# Designing an antibody against a Nocardiopsis RelE/ParE toxin

The target is a type II toxin-antitoxin system RelE/ParE family toxin from Nocardiopsis.

Target sequence, whose residues carry no prefix: MYKVDFDDVAKEQLRELPEHLRPPLAALMDLLELQPWSGAPYNRARPDANIRVHSLGEESQCSVIYLIVDHLELVEILRIIWVD

Starting antibody Fv, with heavy (H:) and light (L:) chains each numbered sequentially: VH: EVQLQESGPSLVKPSQTLSLTCSVTGDSVTSNAWSWIRKFPGNKLEYMGYIDRGGSTYYHPSLKSRISITRDTSKNQYYLQLNSVTTEDTATYYCASGLLNVWGAGTTVTVSS VL: DIVLTQSPATLSVTPGDSVSLSCRASQSIDFHLHWYQQKSHESPRLLIKYTDFLSSGIPSRFSGSGSGTDFTLSINSVETEDFGMYFCQQSDDKPYTFGGGTKLEIK

Structure prediction before any mutation:
């Protein structure tokens, strides 16, 4: 089971995250603890890379970019980016 | 905020054991992985090893016969032990978080008779 | 062991110049390349992780690029506080290794 942590940039973004996106983010964190490789590749030219993206929100308006560090069993959320 | 501080002797004699302590504040020693890195004279950096959240260790192959990394959850510290040192072990020793984003101030250890 | 070769060894510039520092790996490390700054009497500071992700608190004049074996740290408009040593480090394969460093100094 992976630990899910936030990069310091992502922590600042989390503080500003709209309330309606917080439950989906919490559900994503639970998913990432068990299935860290479930996201799409951040760079499609590198489909096997350990930087992944999940979309959140009913219209996929939020992107969560995260890093998988297998040897530390760690997921680090790098960026949380949304548009509304 | 996570902060790391190394402590230990500045001078060790050849063939002795070098023992260093890293004091961790702002995080639990069991909530992260923790590393030791050293910088030799001449600006060469060497990654020595880590202890993970579960207490399992990784060591650089050249050090594996003489290195030990341990932790003490009650003191919130982790440790480096390097046996049978030589003058080639003279370096500045750093503790750092597993992702190397937080570093201690470093402690210089000289191995000399 | 993966060898990281940094060039140039020393780079002398005037504040305001833009510079690029090179790190070359002896085998592909994909994008698992990190950059650190170390000023005199300080510990290393993580600048960029995984090729191009800027660490928290690092000015946007710093950027990274590359993939595979060839990586670049770019500093747009060098400031006086930027002078010091720069190291690359790979985390693709154990043992993790550092480059030999580039010294950025005032001309």

Every structure and outcome here comes from computation, and nothing has been measured.

## L:S56Q

What does a longer polar side chain do in CDR-L2? L:S56Q is predicted to be damaging relative to the starting design, our first reference. Neither version can be placed reliably on the target, so contacts offer no explanation.

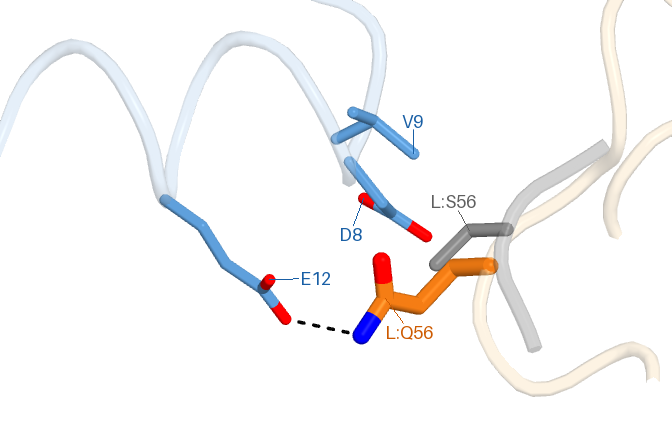
L:S56Q near the target's D8, V9 and E12, with the old side chain gray, the new one orange and target residues blue. These views use one predicted model apiece and draw its polar contacts as dashes; a bond that most other predictions lack is treated as absent in the text.

## H:G98R

How does CDR-H3 take an arginine in place of glycine? The prediction for H:G98R is damaging. The change adds bulk and charge and limits backbone freedom, but without a dependable model of either complex we cannot say which matters.

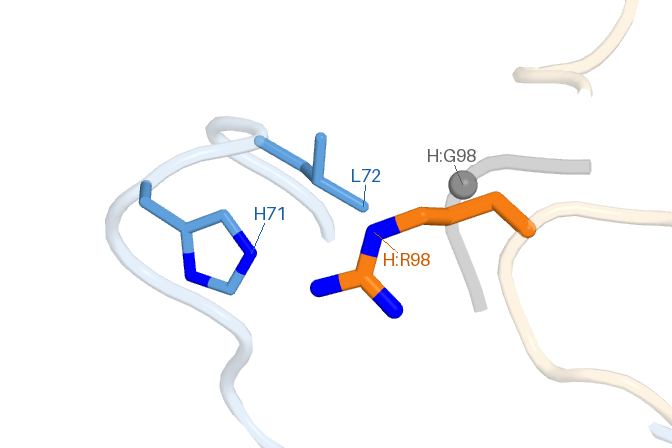
H:G98R with the target's H71 and L72.

## H:A33L and L:Y50H

What about a larger hydrophobic residue in CDR-H1 and a smaller, more polar ring in CDR-L2? Together, H:A33L and L:Y50H are predicted to be damaging. The binding arrangement remains uncertain, and neither change can be singled out.

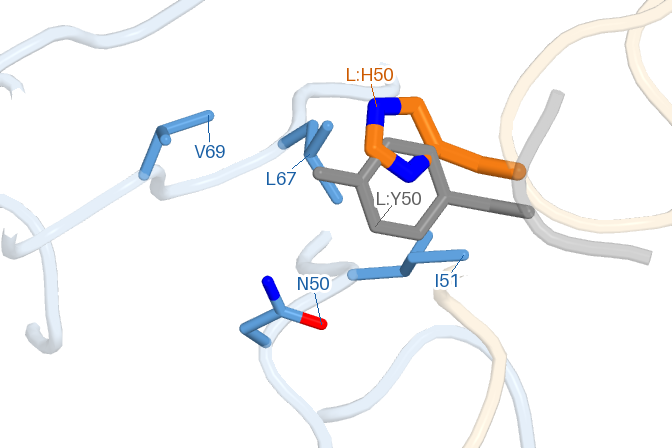
L:Y50H with the target's N50, I51, L67 and V69.

## H:G54R and L:S55A

What happens if CDR-H2 gains a charge while CDR-L2 loses a hydroxyl? H:G54R with L:S55A is predicted to be advantageous, and this design becomes the reference.

A credible complex now appears. H:R54 forms a salt bridge with E73 on a target strand, which glycine could not do, while L:A55 only grazes V9. The charge pair is a plausible contributor, although the two changes are not tested separately.

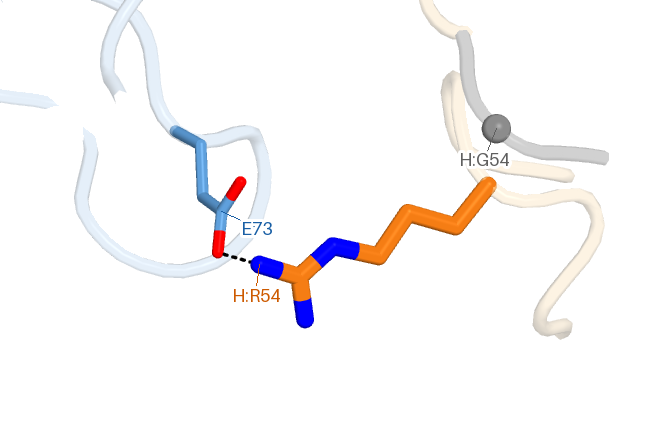
H:G54R with the target's E73.

## H:R53Y, H:R54Y and L:F53L

Can tyrosines stand in for the CDR-H2 arginines while leucine replaces a CDR-L2 phenylalanine? H:R53Y, H:R54Y and L:F53L are predicted to be severely damaging as a set.

In the reference, both arginines form salt bridges with E73. H:R53 also lies against K3 and E73 and hydrogen-bonds to the backbone of L72 and E73. L:F53 nestles among Y42, I51, I65, L78 and R79. The new design has no trustworthy placement, perhaps because it gives up both charge pairing and aromatic packing.

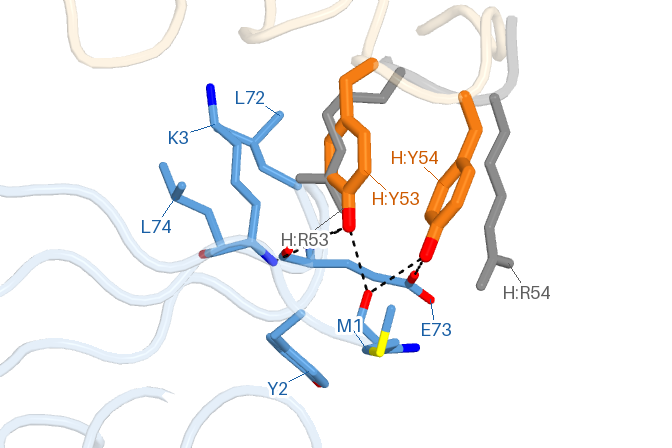
H:R53Y and H:R54Y with target residues including K3, L72 and E73.

## L:F53M and L:L54F

What if the CDR-L2 ring moves along by one position? L:F53M with L:L54F is predicted to be very damaging, and the complex becomes uncertain.

Methionine is hydrophobic but flexible, and may fill the patch around I51, I65 and L78 less well than a flat ring. L:L54 hydrogen-bonds to R79 through its backbone, which phenylalanine could in principle also do. That casts suspicion on L:F53M without isolating it.

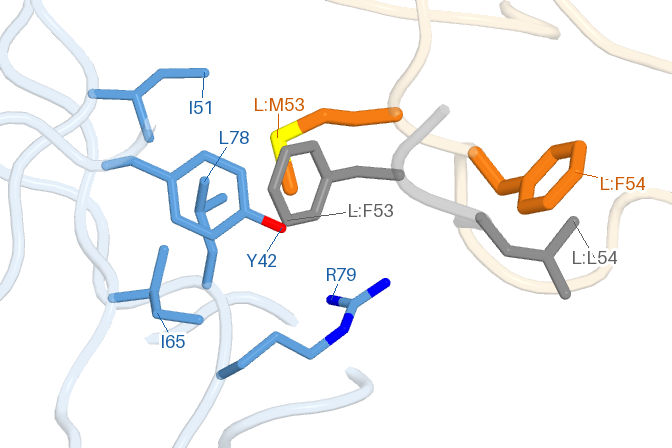
L:F53M and L:L54F with the target's Y42, I51, I65, L78 and R79.

## L:D30N and L:F53T

How do a neutral amide in CDR-L1 and a small polar residue in CDR-L2 fare? The pair L:D30N and L:F53T is predicted to be damaging.

L:D30 rests against the target's loop residue R46 and forms a salt bridge that asparagine cannot reproduce. Threonine offers much less hydrophobic surface than L:F53. Either loss could explain why the design no longer docks convincingly.

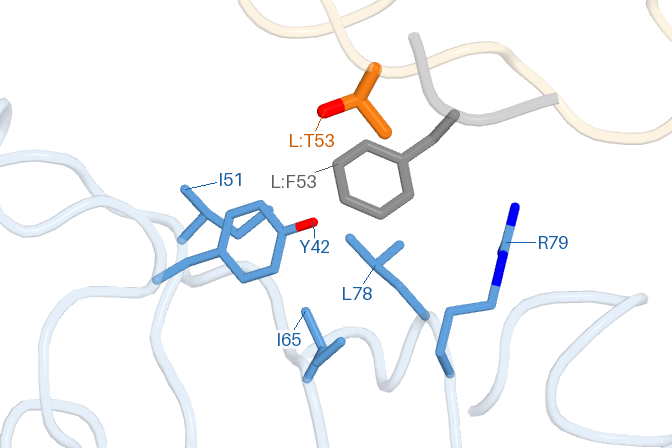
L:F53T with the target's Y42, I51, I65, L78 and R79.

## H:R53N and L:S56K

What follows when CDR-H2 loses a positive charge and CDR-L2 gains one? H:R53N with L:S56K is predicted to be damaging, leaving no reliable complex.

Asparagine lacks the reach and charge that H:R53 uses at E73. Lysine, meanwhile, replaces a small serine lying against D8. Both designs that remove H:R53 suffer, which suggests it matters, though each carries other changes.

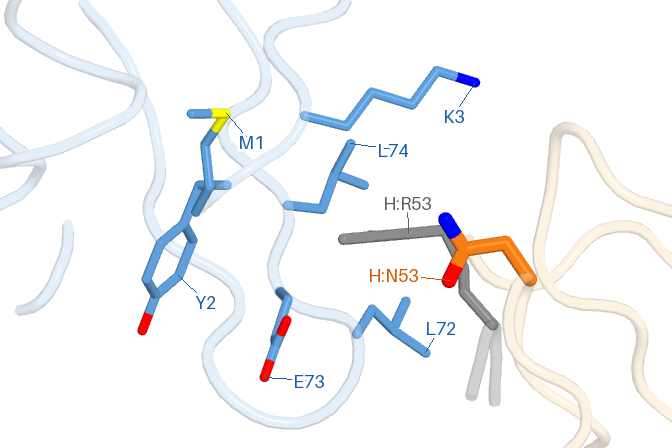
H:R53N with target residues including K3, L72 and E73.

## L:K49N

What does a shorter, neutral side chain do at the framework position just before CDR-L2? L:K49N is predicted to be advantageous and is carried into the new reference.

Lysine forms salt bridges with D7 and E76, whereas asparagine merely brushes L67. Elsewhere, H:N101 gains a hydrogen bond to E76 and L:Y50 meets the target's N50. However, L:D30 loses R46, H:R53 loses its packing against E73, and H:D27 approaches the like-charged D5. The interface rearranges, and these mixed contacts do not readily explain the gain.

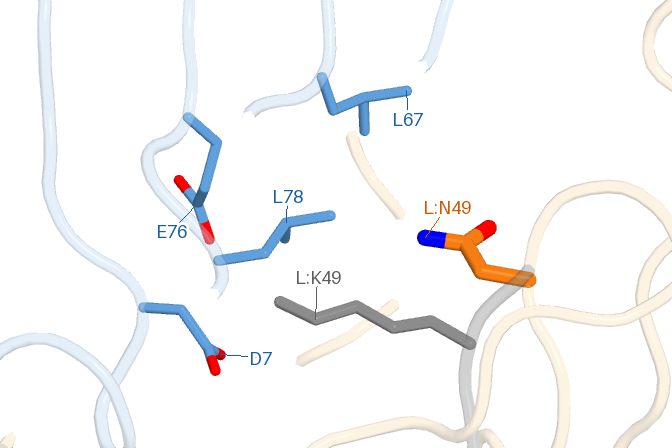
L:K49N with the target's D7, L67, E76 and L78.

## L:S56Q alongside L:N49

How does glutamine at L:56 behave in this setting? Here L:S56Q is predicted to be damaging.

Serine skims D7, D8, V9 and R79, while glutamine settles against V9. The design also loses the H:R53 salt bridge to E73 and the hydrogen bonds from H:N101 to E76 and from L:L54 to R79. These losses may outweigh the local packing.

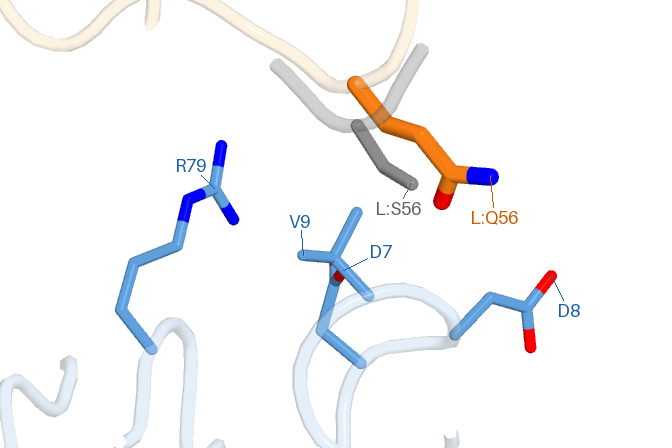
L:S56Q with the target's D7, D8, V9 and R79.

## H:S31Q

What does the same substitution do in CDR-H1? H:S31Q is predicted to be advantageous, and the reference takes it on.

With serine, there is a backbone hydrogen bond to K3, while glutamine makes only slight contact with that residue. The contacts therefore do not account for the improvement.

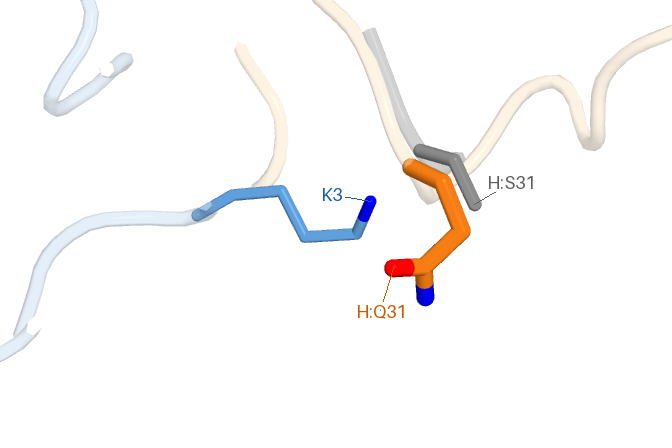
H:S31Q with the target's K3.

## L:Y50N

Can a small amide replace the CDR-L2 tyrosine? L:Y50N is predicted to be strongly damaging.

The tyrosine lies against the target's N50 and L67, and with asparagine no convincing complex emerges. A broad ring probably covers L67 in a way that a short polar group cannot. The earlier design containing L:Y50H fits this reading, although it has a second change.

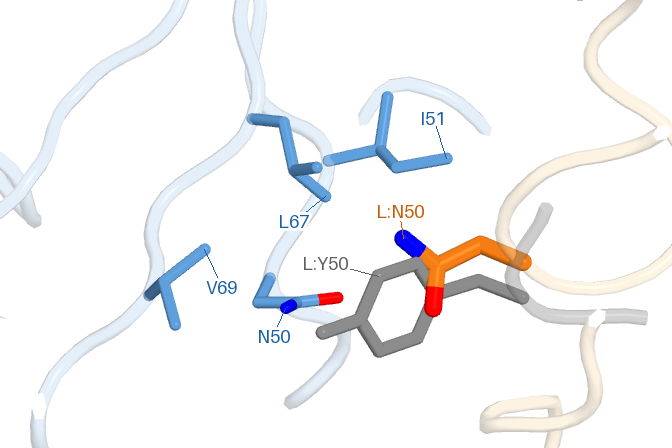
L:Y50N with the target's N50, I51, L67 and V69.

## L:N49K

What happens when the framework lysine returns? On this reference, L:N49K is predicted to be very damaging.

Light contact with L67 gives way to salt bridges with D7 and E76. L:D30 regains R46, L:F31 reaches I51, and H:R53 hydrogen-bonds to the L72 backbone. Yet packing is lost between H:L99 and E76, L:Y50 and the target's N50, and L:T51 and R46. The trade does not clearly explain so large a drop, and it shows that added salt bridges need not improve a design.

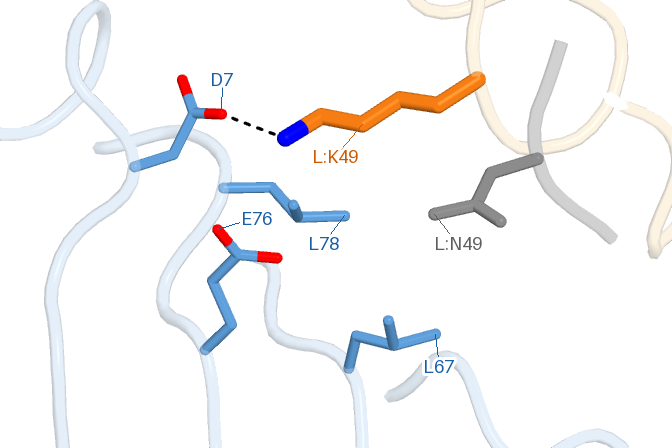
L:N49K with the target's D7, L67, E76 and L78.

## L:N49K and L:S56Q

How do the lysine and glutamine behave together? The prediction for L:N49K with L:S56Q is again strongly damaging.

In the current reference, L:N49 grazes L67 and L:S56 hydrogen-bonds to D7. Longer side chains at both positions might disturb that fit, but the new complex is too uncertain to tell.

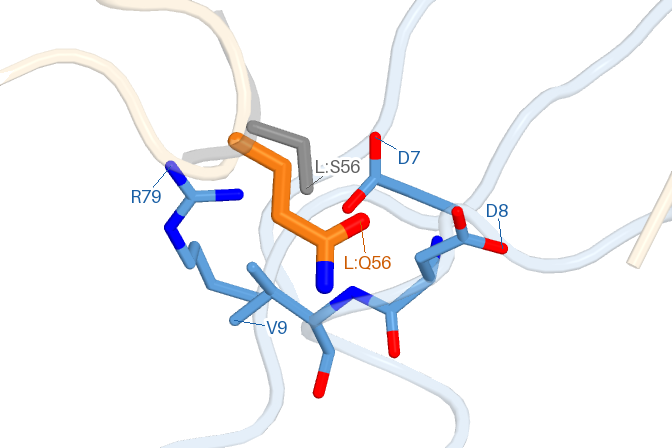
L:S56Q with the target's D7, D8, V9 and R79, with the variant laid onto the earlier design's pose.

## L:S56Q alongside L:N49 and H:Q31

And what does the glutamine do by itself on this reference? L:S56Q is predicted to be severely damaging.

It exchanges serine's hydrogen bond to D7 for packing against V9. H:R53 gains a hydrogen bond to the L72 backbone, and L:Y50 reaches I51. Losing the D7 bond may matter in this setting, but it is an incomplete explanation for so large an effect.

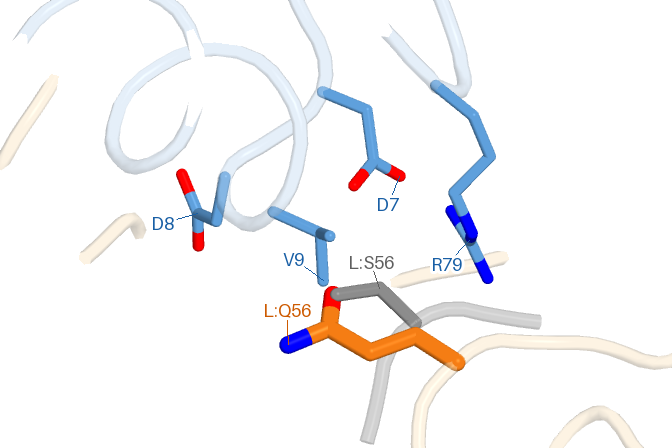
L:S56Q with the target's D7, D8, V9 and R79.

## L:N49K, L:S56Q and L:P95S

What if the lysine and glutamine are joined by a proline-to-serine change in CDR-L3? L:N49K, L:S56Q and L:P95S together are predicted to be highly advantageous, and all three enter the reference.

L:K49 trades asparagine's slight contact with L67 for packing against D7 and salt bridges with D7 and E76. L:Q56 gives up serine's bond to D7 and lies against the helical D8 and V9. L:D30 pairs with R46, and L:F31 shifts from A49 to I51 and L67. H:L99 loses E76, and L:Y50 loses the target's N50.

Only L:P95S separates this design from the damaging L:N49K and L:S56Q pair, so it makes the difference in this background. Yet neither proline nor serine there touches the target consistently. Removing proline's backbone constraint may let CDR-L3 or its neighbors settle differently.

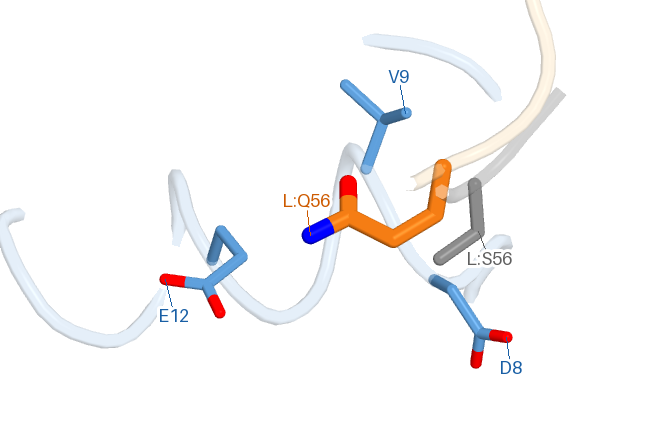
L:S56Q with the target's D8, V9 and E12, with the old binder laid onto the new pose.

## L:L54Y

How does CDR-L2 take a tyrosine in place of leucine? L:L54Y is predicted to be tolerated, with essentially no difference, so the reference keeps leucine.

Both residues hydrogen-bond to R79 through their backbone, which probably explains why the side chain matters little.

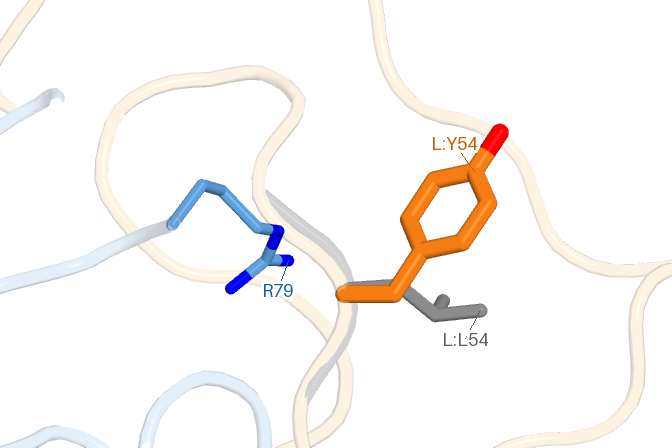
L:L54Y with the target's R79.

## What the target asks of a binder

The best design overall carries H:S31Q, H:G54R, L:S55A, L:S56Q and L:P95S. It is predicted to be far better than the start, with a well-defined modelled interface.

Its sequence is: VH: EVQLQESGPSLVKPSQTLSLTCSVTGDSVTQNAWSWIRKFPGNKLEYMGYIDRRGSTYYHPSLKSRISITRDTSKNQYYLQLNSVTTEDTATYYCASGLLNVWGAGTTVTVSS VL: DIVLTQSPATLSVTPGDSVSLSCRASQSIDFHLHWYQQKSHESPRLLIKYTDFLAQGIPSRFSGSGSGTDFTLSINSVETEDFGMYFCQQSDDKSYTFGGGTKLEIK

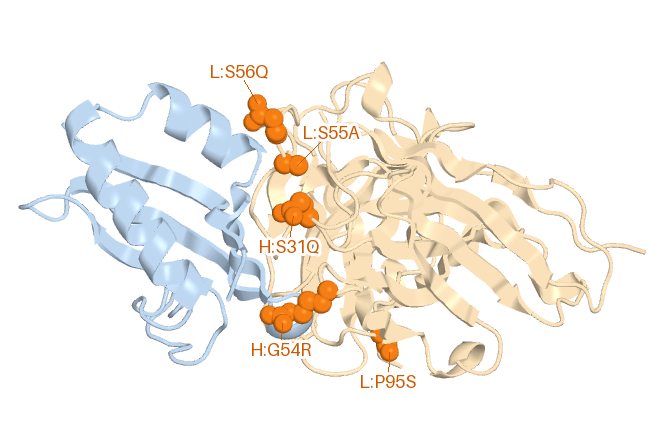
The whole final complex, with the target pale blue, the binder pale orange and side chains that differ from the start as orange spheres.

The predictions favor aromatic side chains over the target's hydrophobic strand residues: L:F53 in the patch of Y42, I51, I65, L78 and R79, L:Y50 on L67, and L:F31 on I51 and L67. On the heavy chain, H:L99 covers V69 and L74, while H:A33 and H:Y50 meet L72.

They also favor complementary polar partners. H:R54 pairs with E73, H:R53 bonds to its backbone, and L:D30 pairs with R46. L:54 bonds to R79 through its backbone and accepts leucine or tyrosine.

L:K49 at D7 and E76, together with L:Q56 at D8 and V9, is favored in the company of L:S95. The predictions argue against transferring that pair without the serine and against shrinking L:Y50. Less directly, since other changes came along, they discourage replacing L:F53 or the CDR-H2 arginines.